The starting design was a helical minibinder of 92 residues, modelled against a DUF493 domain-containing protein from a Bacteroidota bacterium.

Target: MTKNNGSNGKSNLFKKQGPSQPVDMQGQNLKFPVTFNLKAVMTGTRFDDDNKQDIVSVFMKLDIAYTYLDKKISKNGTYTSFTYKVTLGSKNQMYKMYEELRTIENLKFAL

Starting design: GEKPVTEEEAYKIFDEIAEKNFRIALRKKGFDPDDESLYSSSDEIPQNYMELYQSLKIRRPYFLDDLLRQKISKKEAKDIVKEAIADQFGLN

Backbone model:
């Protein structure tokens, strides 16, 4: 009784792309562990250390290996992004990471 | 004023830009993305880019849900997606 997904697949409304696609790129199973650079874009007037602590708390709660890489401030100063190299051991851990990041009030988006 | 981007438009924008950047990244490393033998190769560089591209497909619903809540125009959405995906492929 454990079959629940954290995301709802949409019906196939995005029939994308023409005849010459990379082999099985749409249906290929992603193999874990995976490593990528997670960019979290934050708003508001909170101190950088407070923003970073909120992000790192997600990694610590979920036992996600991470390395801080960079901070970037938007052109008009409205947004600050923090980039972390993360290594994720499973699809479920990845979904839980995004769900927890969404609970951070001043996080606009993460990719 | 401009109307907010729709969900259908946001997914289309994401998928088009992700594929474009994936192909550019491969070409910059000297690989032809139209060479079918590339995708059955055990070469680490194309495999790492394919893995990244695949990860973007399963990560996009979380990113796009957050983006859609902001009620931004199609143009603004395209600019945000362009920057985010280019960063992923190291093209910025």
């Amino acid at each position: 009784m454990t079959k629940n997904n954290g995301s709802n697949g949409k019906s196939n409304l995005f029939k994308k792309q023409g005849p010459s696609q990379p082999v099985d790129m749409q249906g290929q199973n992603l193999k874990f562990p995976v490593t990528f650079n997670l960019k979290a874009v934050m708003t508001g007037t909170r101190f950088d250390d407070d923003n970073k602590q909120d992000i790192v708390s997600v990694f610590m709660k979920l036992d996600i290996a991470y390395t801080y890489l960079d901070k970037k401030i938007s052109k008009n100063g409205t947004y600050t992004s923090f980039t972390y190299k993360v290594t994720l051991g499973s699809k479920n851990q990845m979904y839980k990471m995004y769900e927890e990041l969404r609970t951070i009030e001043n996080l606009k988006f993460a990719l | 004023g401009e109307k907010p981007v729709t969900e259908e438009e946001a997914y289309k924008i994401f998928d088009e830009i992700a594929e474009k950047n994936f192909r550019i990244a491969l070409r910059k490393k000297g690989f032809d993305p139209d060479d079918e033998s590339l995708y059955s190769s055990s070469d680490e560089i194309p495999q790492n880019y394919m893995e990244l591209y695949q990860s973007l497909k399963i990560r996009r619903p979380y990113f796009l849900d957050d983006l859609l809540r902001q009620k931004i125009s199609k143009k603004e959405a395209k600019d945000i997606v362009k920057e985010a995906i280019a960063d992923q492929f190291g093209l910025n």

The binder's third helix supplied most of the contacts, running from the target's Met25 loop, past the helix bearing Met94, Tyr98 and Arg102, to the terminal strand with Phe109 and Leu111. Its fourth helix added polar contacts with the target's Asn37 and Lys39. All structures and binding effects here are computed estimates that only experiments could confirm.

The first mutant combined D15Y and Y62S. Binder Asp15 only grazed the target's Lys16, while Tyr62 lay against the target's Tyr95 and Tyr98. It was a much poorer predicted binder. Tyr15 found no steady partner, and Ser62 hydrogen-bonded to the target's Arg102 in a shifted pose. That bond probably could not replace the aromatic packing.

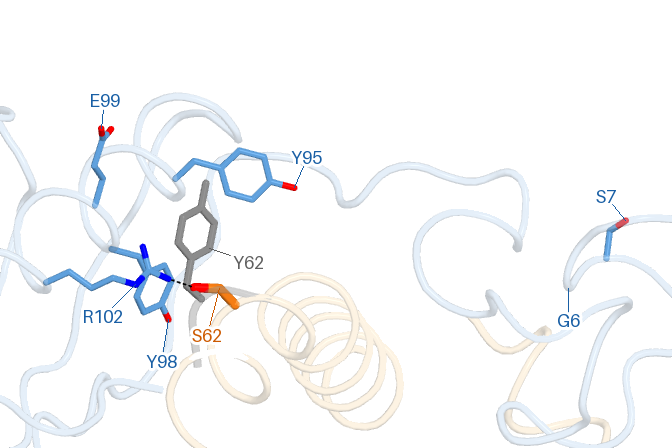
Y62S near the target's Tyr95, Tyr98 and Arg102, with the old side chain gray, the new one orange and target residues blue. Here and below, any dashes link polar atoms that lie close in one sampled model; some don't hold up in repeat predictions, and the text doesn't count them.

Next came E19K with R59S. Binder Glu19 had no steady contact, whereas Arg59 packed against the target's Phe36, Met94, Tyr98 and Leu111 and hydrogen-bonded to Tyr98 and the Leu111 backbone. The pair was predicted to impair binding severely. Lys19 stayed unengaged, the pose moved, and Ser59 kept only the packing on Tyr98 and Leu111, likely being too short to span the site.

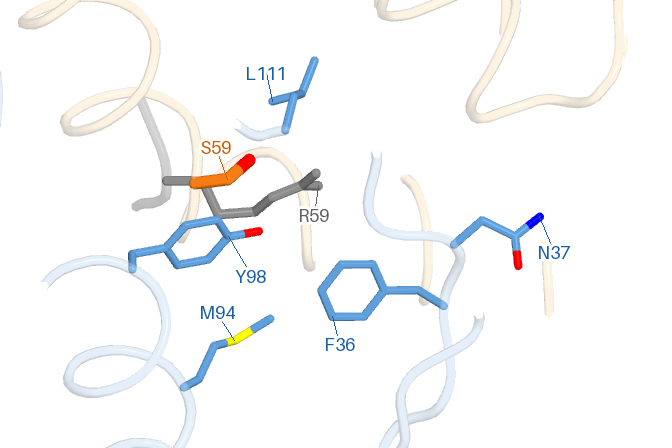
R59S with the target's Phe36, Met94, Tyr98 and Leu111.

M50Y, R59D and F63W changed Arg59 along with binder Met50, which touched the target's Met25, and Phe63, which rested on the target's Phe109 and Leu111. This mutant fell far behind in the prediction. It could not be placed reliably, so there were no new contacts to read. A short carboxylate among hydrophobic side chains is one plausible cause.

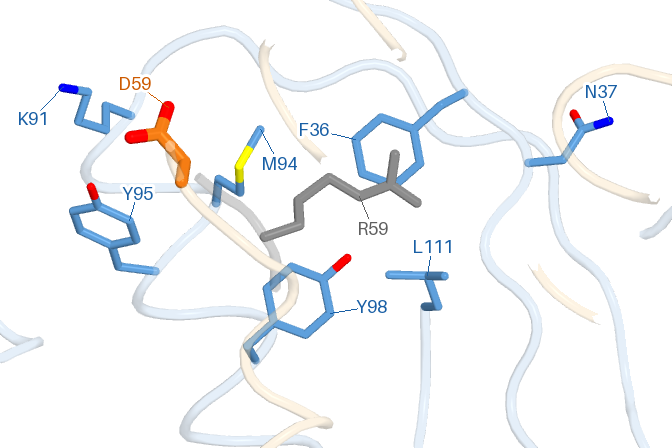
R59D, laid onto the earlier pose, near the target's Phe36, Met94 and Tyr98.

E19D and I58E altered the binder's unengaged Glu19 and its Ile58, which sat on the target's Leu30 and Met94. The mutant came out ahead in the prediction and became the running best. In a shifted pose, Asp19 met the target's Pro22 and hydrogen-bonded to the Val23 backbone. Glu58 kept the old packing and added a salt bridge to the target's Lys91, since glutamate offers both methylenes and a charged tip. Either mutation could explain the gain, which came despite Arg59 losing its hydrogen bonds.

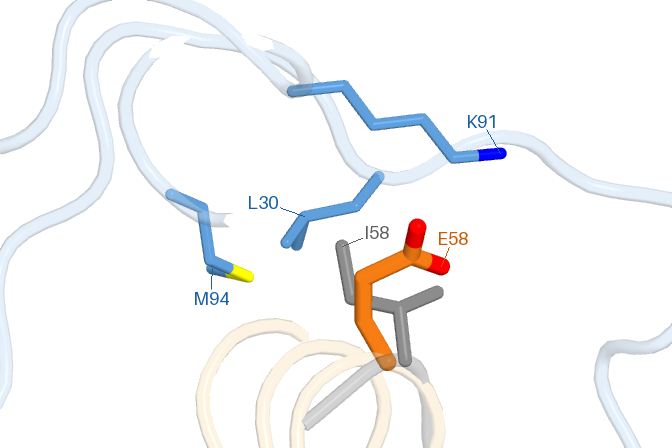
I58E beside the target's Leu30, Lys91 and Met94.

On that background, Y53S, L56S and D66L were tried together. Binder Tyr53 touched the target's Val23, Leu56 touched its Leu111, and Asp66 paired with its Arg102 while contacting Phe109. Predicted binding dropped sharply. Leu66 still packed against Arg102 and Phe109, but neither serine held a contact and the pose shifted. Removing the large side chains at 53 and 56 seems the likelier problem.

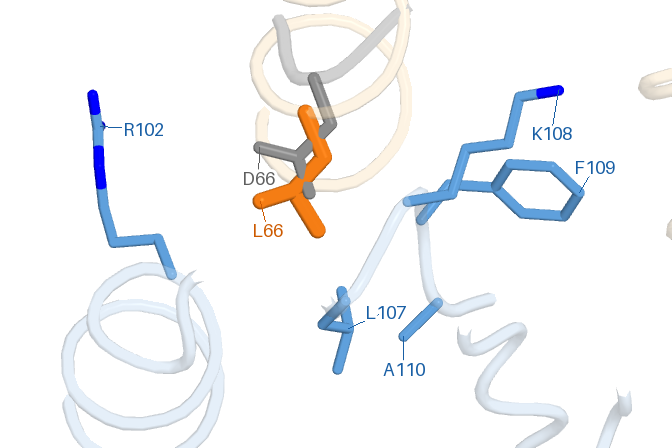
D66L near the target's Arg102 and Phe109.

Another mutant carried F14I, Y39G and R59M. Binder Phe14 contacted the target's Leu111, Tyr39 the target's Phe14 and Val23, and Arg59 the target's Phe36, Met94 and Tyr98. It was a far poorer predicted binder, with no dependable pose. Methionine lacks arginine's polar tip and glycine can destabilize a helix, but the causes could not be separated.

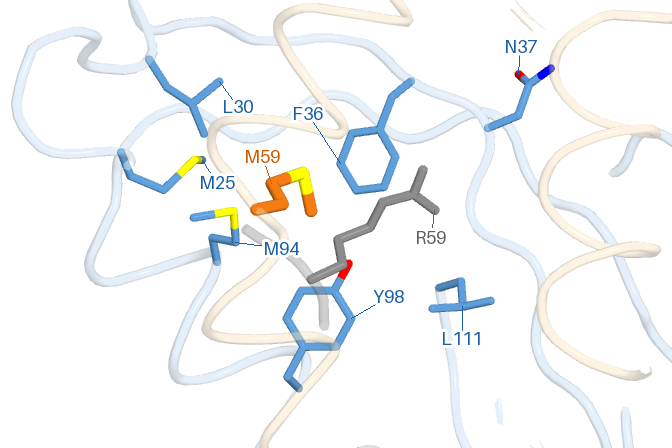
R59M among the target's Phe36, Met94, Tyr98 and Leu111.

Y62F and Q88F removed the hydroxyl from binder Tyr62, on the target's Tyr95 and Tyr98, and replaced Gln88, which hydrogen-bonded to the target's backbone at Asn37 and Leu111. The result trailed the running best by a wide margin in the prediction. Phe62 kept its packing in a shifted pose, while Phe88 lay against the target's Phe36. A phenyl ring cannot make glutamine's backbone bonds, which casts suspicion on Q88F.

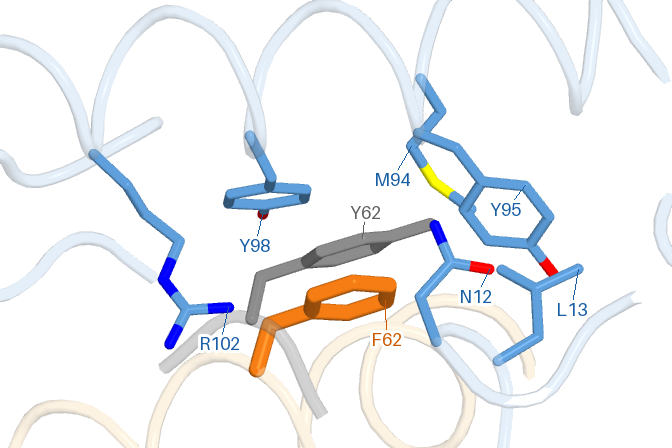
Y62F with the target's Met94, Tyr95 and Tyr98.

F14M, R59F and Q88V together altered binder Phe14 and Gln88, both touching the target's Leu111, and Arg59, against the target's Phe36, Met94 and Tyr98. They were predicted to impair binding greatly. No convincing complex emerged, leaving the reason uncertain, though hydrophobic bulk may be a poor substitute for the polar ends at 59 and 88.

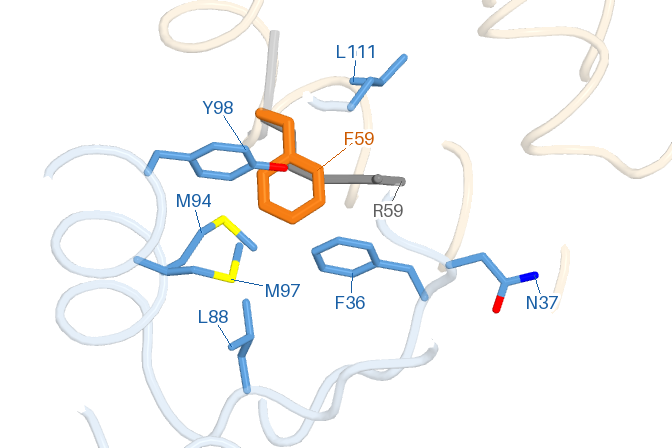
R59F, laid onto the earlier pose, near the target's Phe36, Met94 and Tyr98.

D34E and D66E lengthened binder Asp34, which had no steady partner, and Asp66, next to the target's Arg102 and Phe109. Predicted binding was essentially unchanged, so the running best stood. Glu34 hydrogen-bonded to the target's Ser20, and Glu66 kept Phe109 but lost the salt bridge. That bridge was apparently dispensable, unless the new bond offset it.

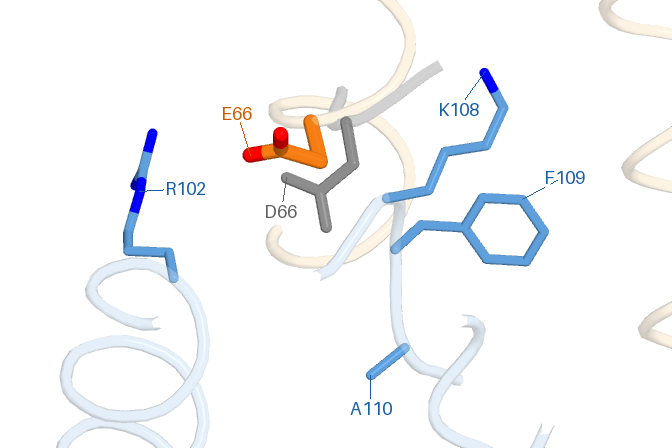
D66E beside the target's Arg102 and Phe109.

E36S, L56R and F63Y changed the binder's unengaged Glu36, plus Leu56 on the target's Leu111 and Phe63 on its Phe109 and Leu111. The mutant came out far behind in the prediction and had no trustworthy pose. Bringing a charge and a hydroxyl onto that hydrophobic strand may have been costly, as polar groups must shed water to be buried.

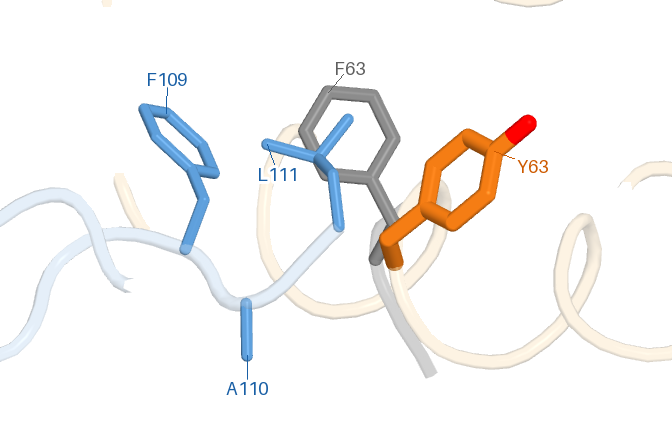
F63Y against the target's Phe109, Ala110 and Leu111.

Y39S and E58F replaced binder Tyr39, on the target's Phe14 and Val23, and Glu58, which touched the target's Leu30 and Met94 and paired with Lys91. This was a much poorer predicted binder. Phe58 packed on the same residues without a salt bridge, Ser39 lost touch, and binder Asp19 left the target's loop as the pose moved. Either the lost ring at 39 or the added bulk at 58 might be responsible.

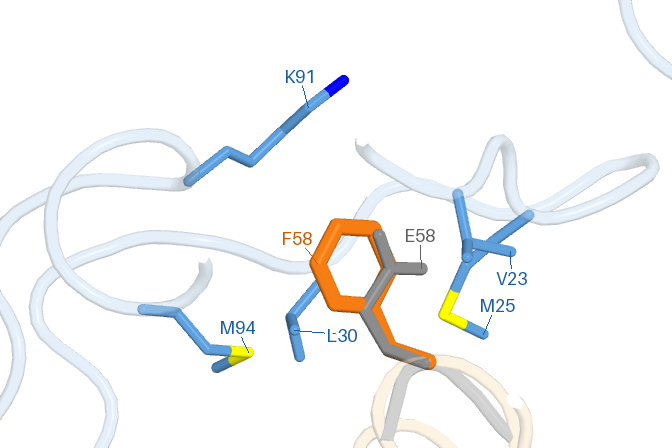
E58F near the target's Leu30, Lys91 and Met94, with the old binder laid onto the new pose.

Y39F and Y62F took the hydroxyls off binder Tyr39, contacting the target's Phe14 and Val23, and Tyr62, contacting its Tyr95 and Tyr98. The mutant was about level in the prediction and was not kept. Phe62 retained its packing and gained a backbone hydrogen bond to the target's Arg102. Phe39 lost its contacts, as did Asp19, while Arg59 regained its hydrogen bonds. The ring seems sufficient at 62, which further implicates Q88F in the earlier pairing.

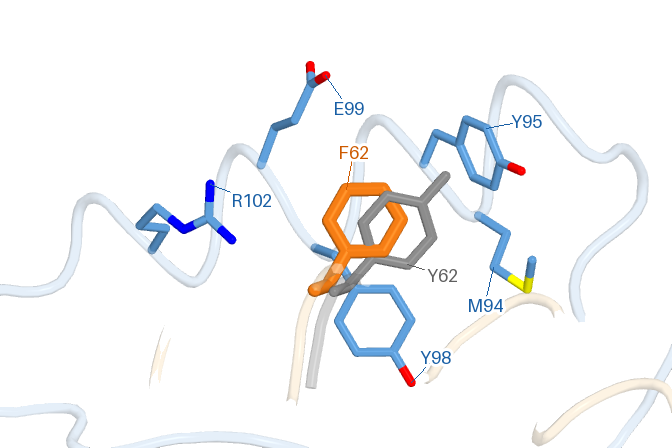
Y62F with the target's Tyr95, Tyr98 and Arg102.

K20E, Q54L and D66M came next. Binder Lys20 had no steady contact, Gln54 touched the target's Met25 and hydrogen-bonded to its Gln28, and Asp66 sat by the target's Arg102 and Phe109. The combination was predicted to improve binding and became the running best. Glu20 remained unengaged, Leu54 packed against the target's Met25, Gln28 and Leu30, and Met66 against its Arg102, Phe109 and Ala110. Broader nonpolar contact probably outweighed the lost polar bonds, though no mutation was tested alone.

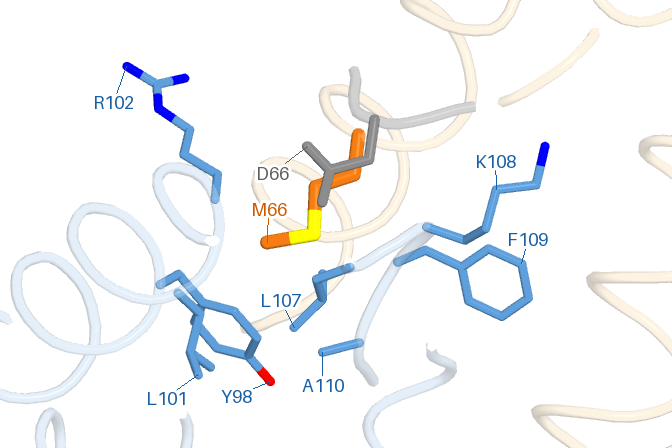
D66M among the target's Arg102, Phe109 and Ala110.

I24K and E36P were then made at binder positions with no steady target contact. Predicted binding hardly moved, and the running best stayed. Lys24 found no partner and Pro36 merely brushed the target's Gln26, so both were probably too peripheral to matter.

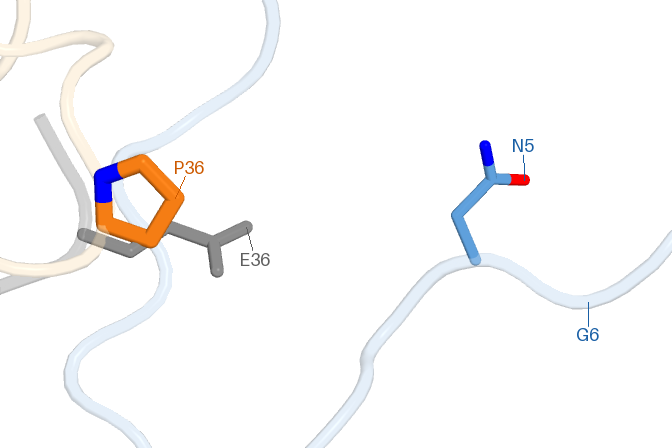
E36P with the target's Asn5 and Gly6.

I85M and Q88H changed binder Ile85, which grazed the target's Leu111, and Gln88, bonded to the target's backbone at Asn37 and Leu111. The mutant came out behind in the prediction. Met85 was as marginal as isoleucine, and His88 only skimmed the target's Phe36. Losing the backbone hydrogen bonds again looks the likeliest cause.

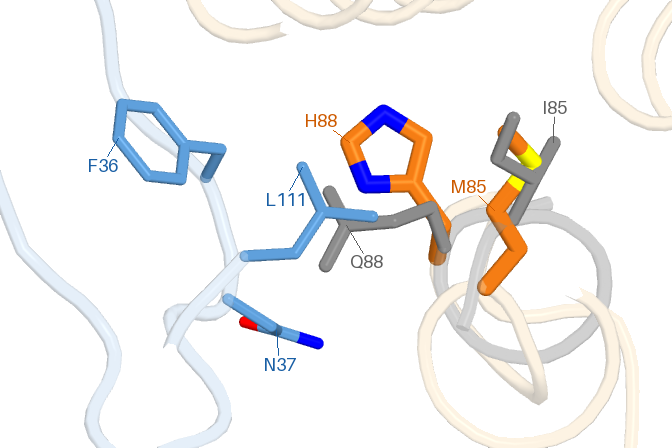
Q88H and I85M near the target's Phe36, Asn37 and Leu111.

E58Q and D65Q neutralized binder Glu58, by then packing on the target's Leu30, Lys91 and Met94 without a salt bridge, and Asp65, which paired with the target's Arg102. It was neither a better nor a poorer predicted binder and was not kept. The pose shifted, Gln58 held the same packing, Gln65 rested against Arg102, and binder Arg69 hydrogen-bonded to that residue's backbone. Neither negative charge appears essential.

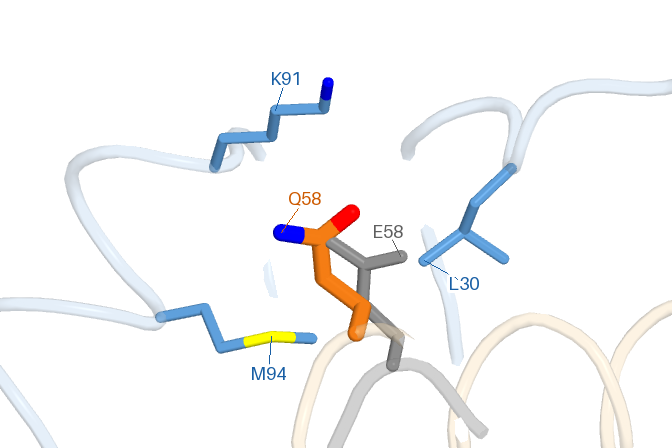
E58Q beside the target's Leu30, Lys91 and Met94.

The overall best design carried E19D, K20E, Q54L, I58E and D66M. It was a far better predicted binder than the start, with a confidently modelled interface.

Final design: GEKPVTEEEAYKIFDEIADENFRIALRKKGFDPDDESLYSSSDEIPQNYMELYLSLKERRPYFLDMLLRQKISKKEAKDIVKEAIADQFGLN

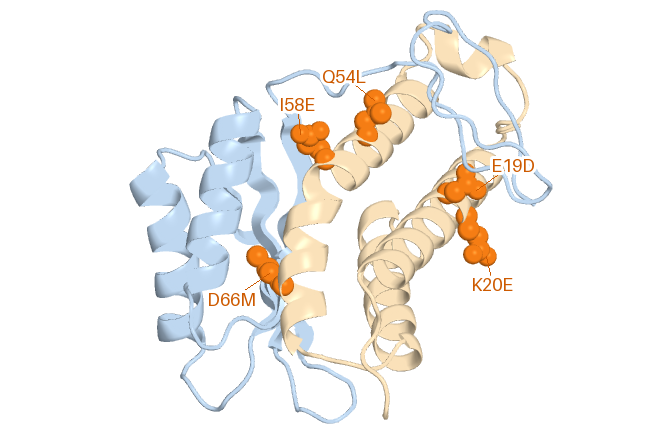
The whole final complex, with the target pale blue, the binder pale orange and side chains that differ from the start as orange spheres.

For this target, the predictions favor a helix with large side chains covering its hydrophobic surface. On the binder, that means Arg59 against the target's Phe36, Met94 and Tyr98, an aromatic ring at 62 on Tyr95 and Tyr98, and Leu56 and Phe63 on the Phe109 to Leu111 strand. Leucine at 54 and methionine at 66 extended this packing, while glutamate or glutamine suited 58. The polar contact best supported is binder Gln88 bonding to the target's backbone, and Asp19 may help hold the target's Val23 loop.

The predictions disfavor replacing binder Arg59 or Gln88, shrinking the side chains at 39, 53, 56 or 62, and putting polar groups against the target's Phe109 and Leu111. Salt bridges to the target's Lys91 and Arg102 looked optional. Because every mutant carried several mutations, these preferences remain inferences about individual positions.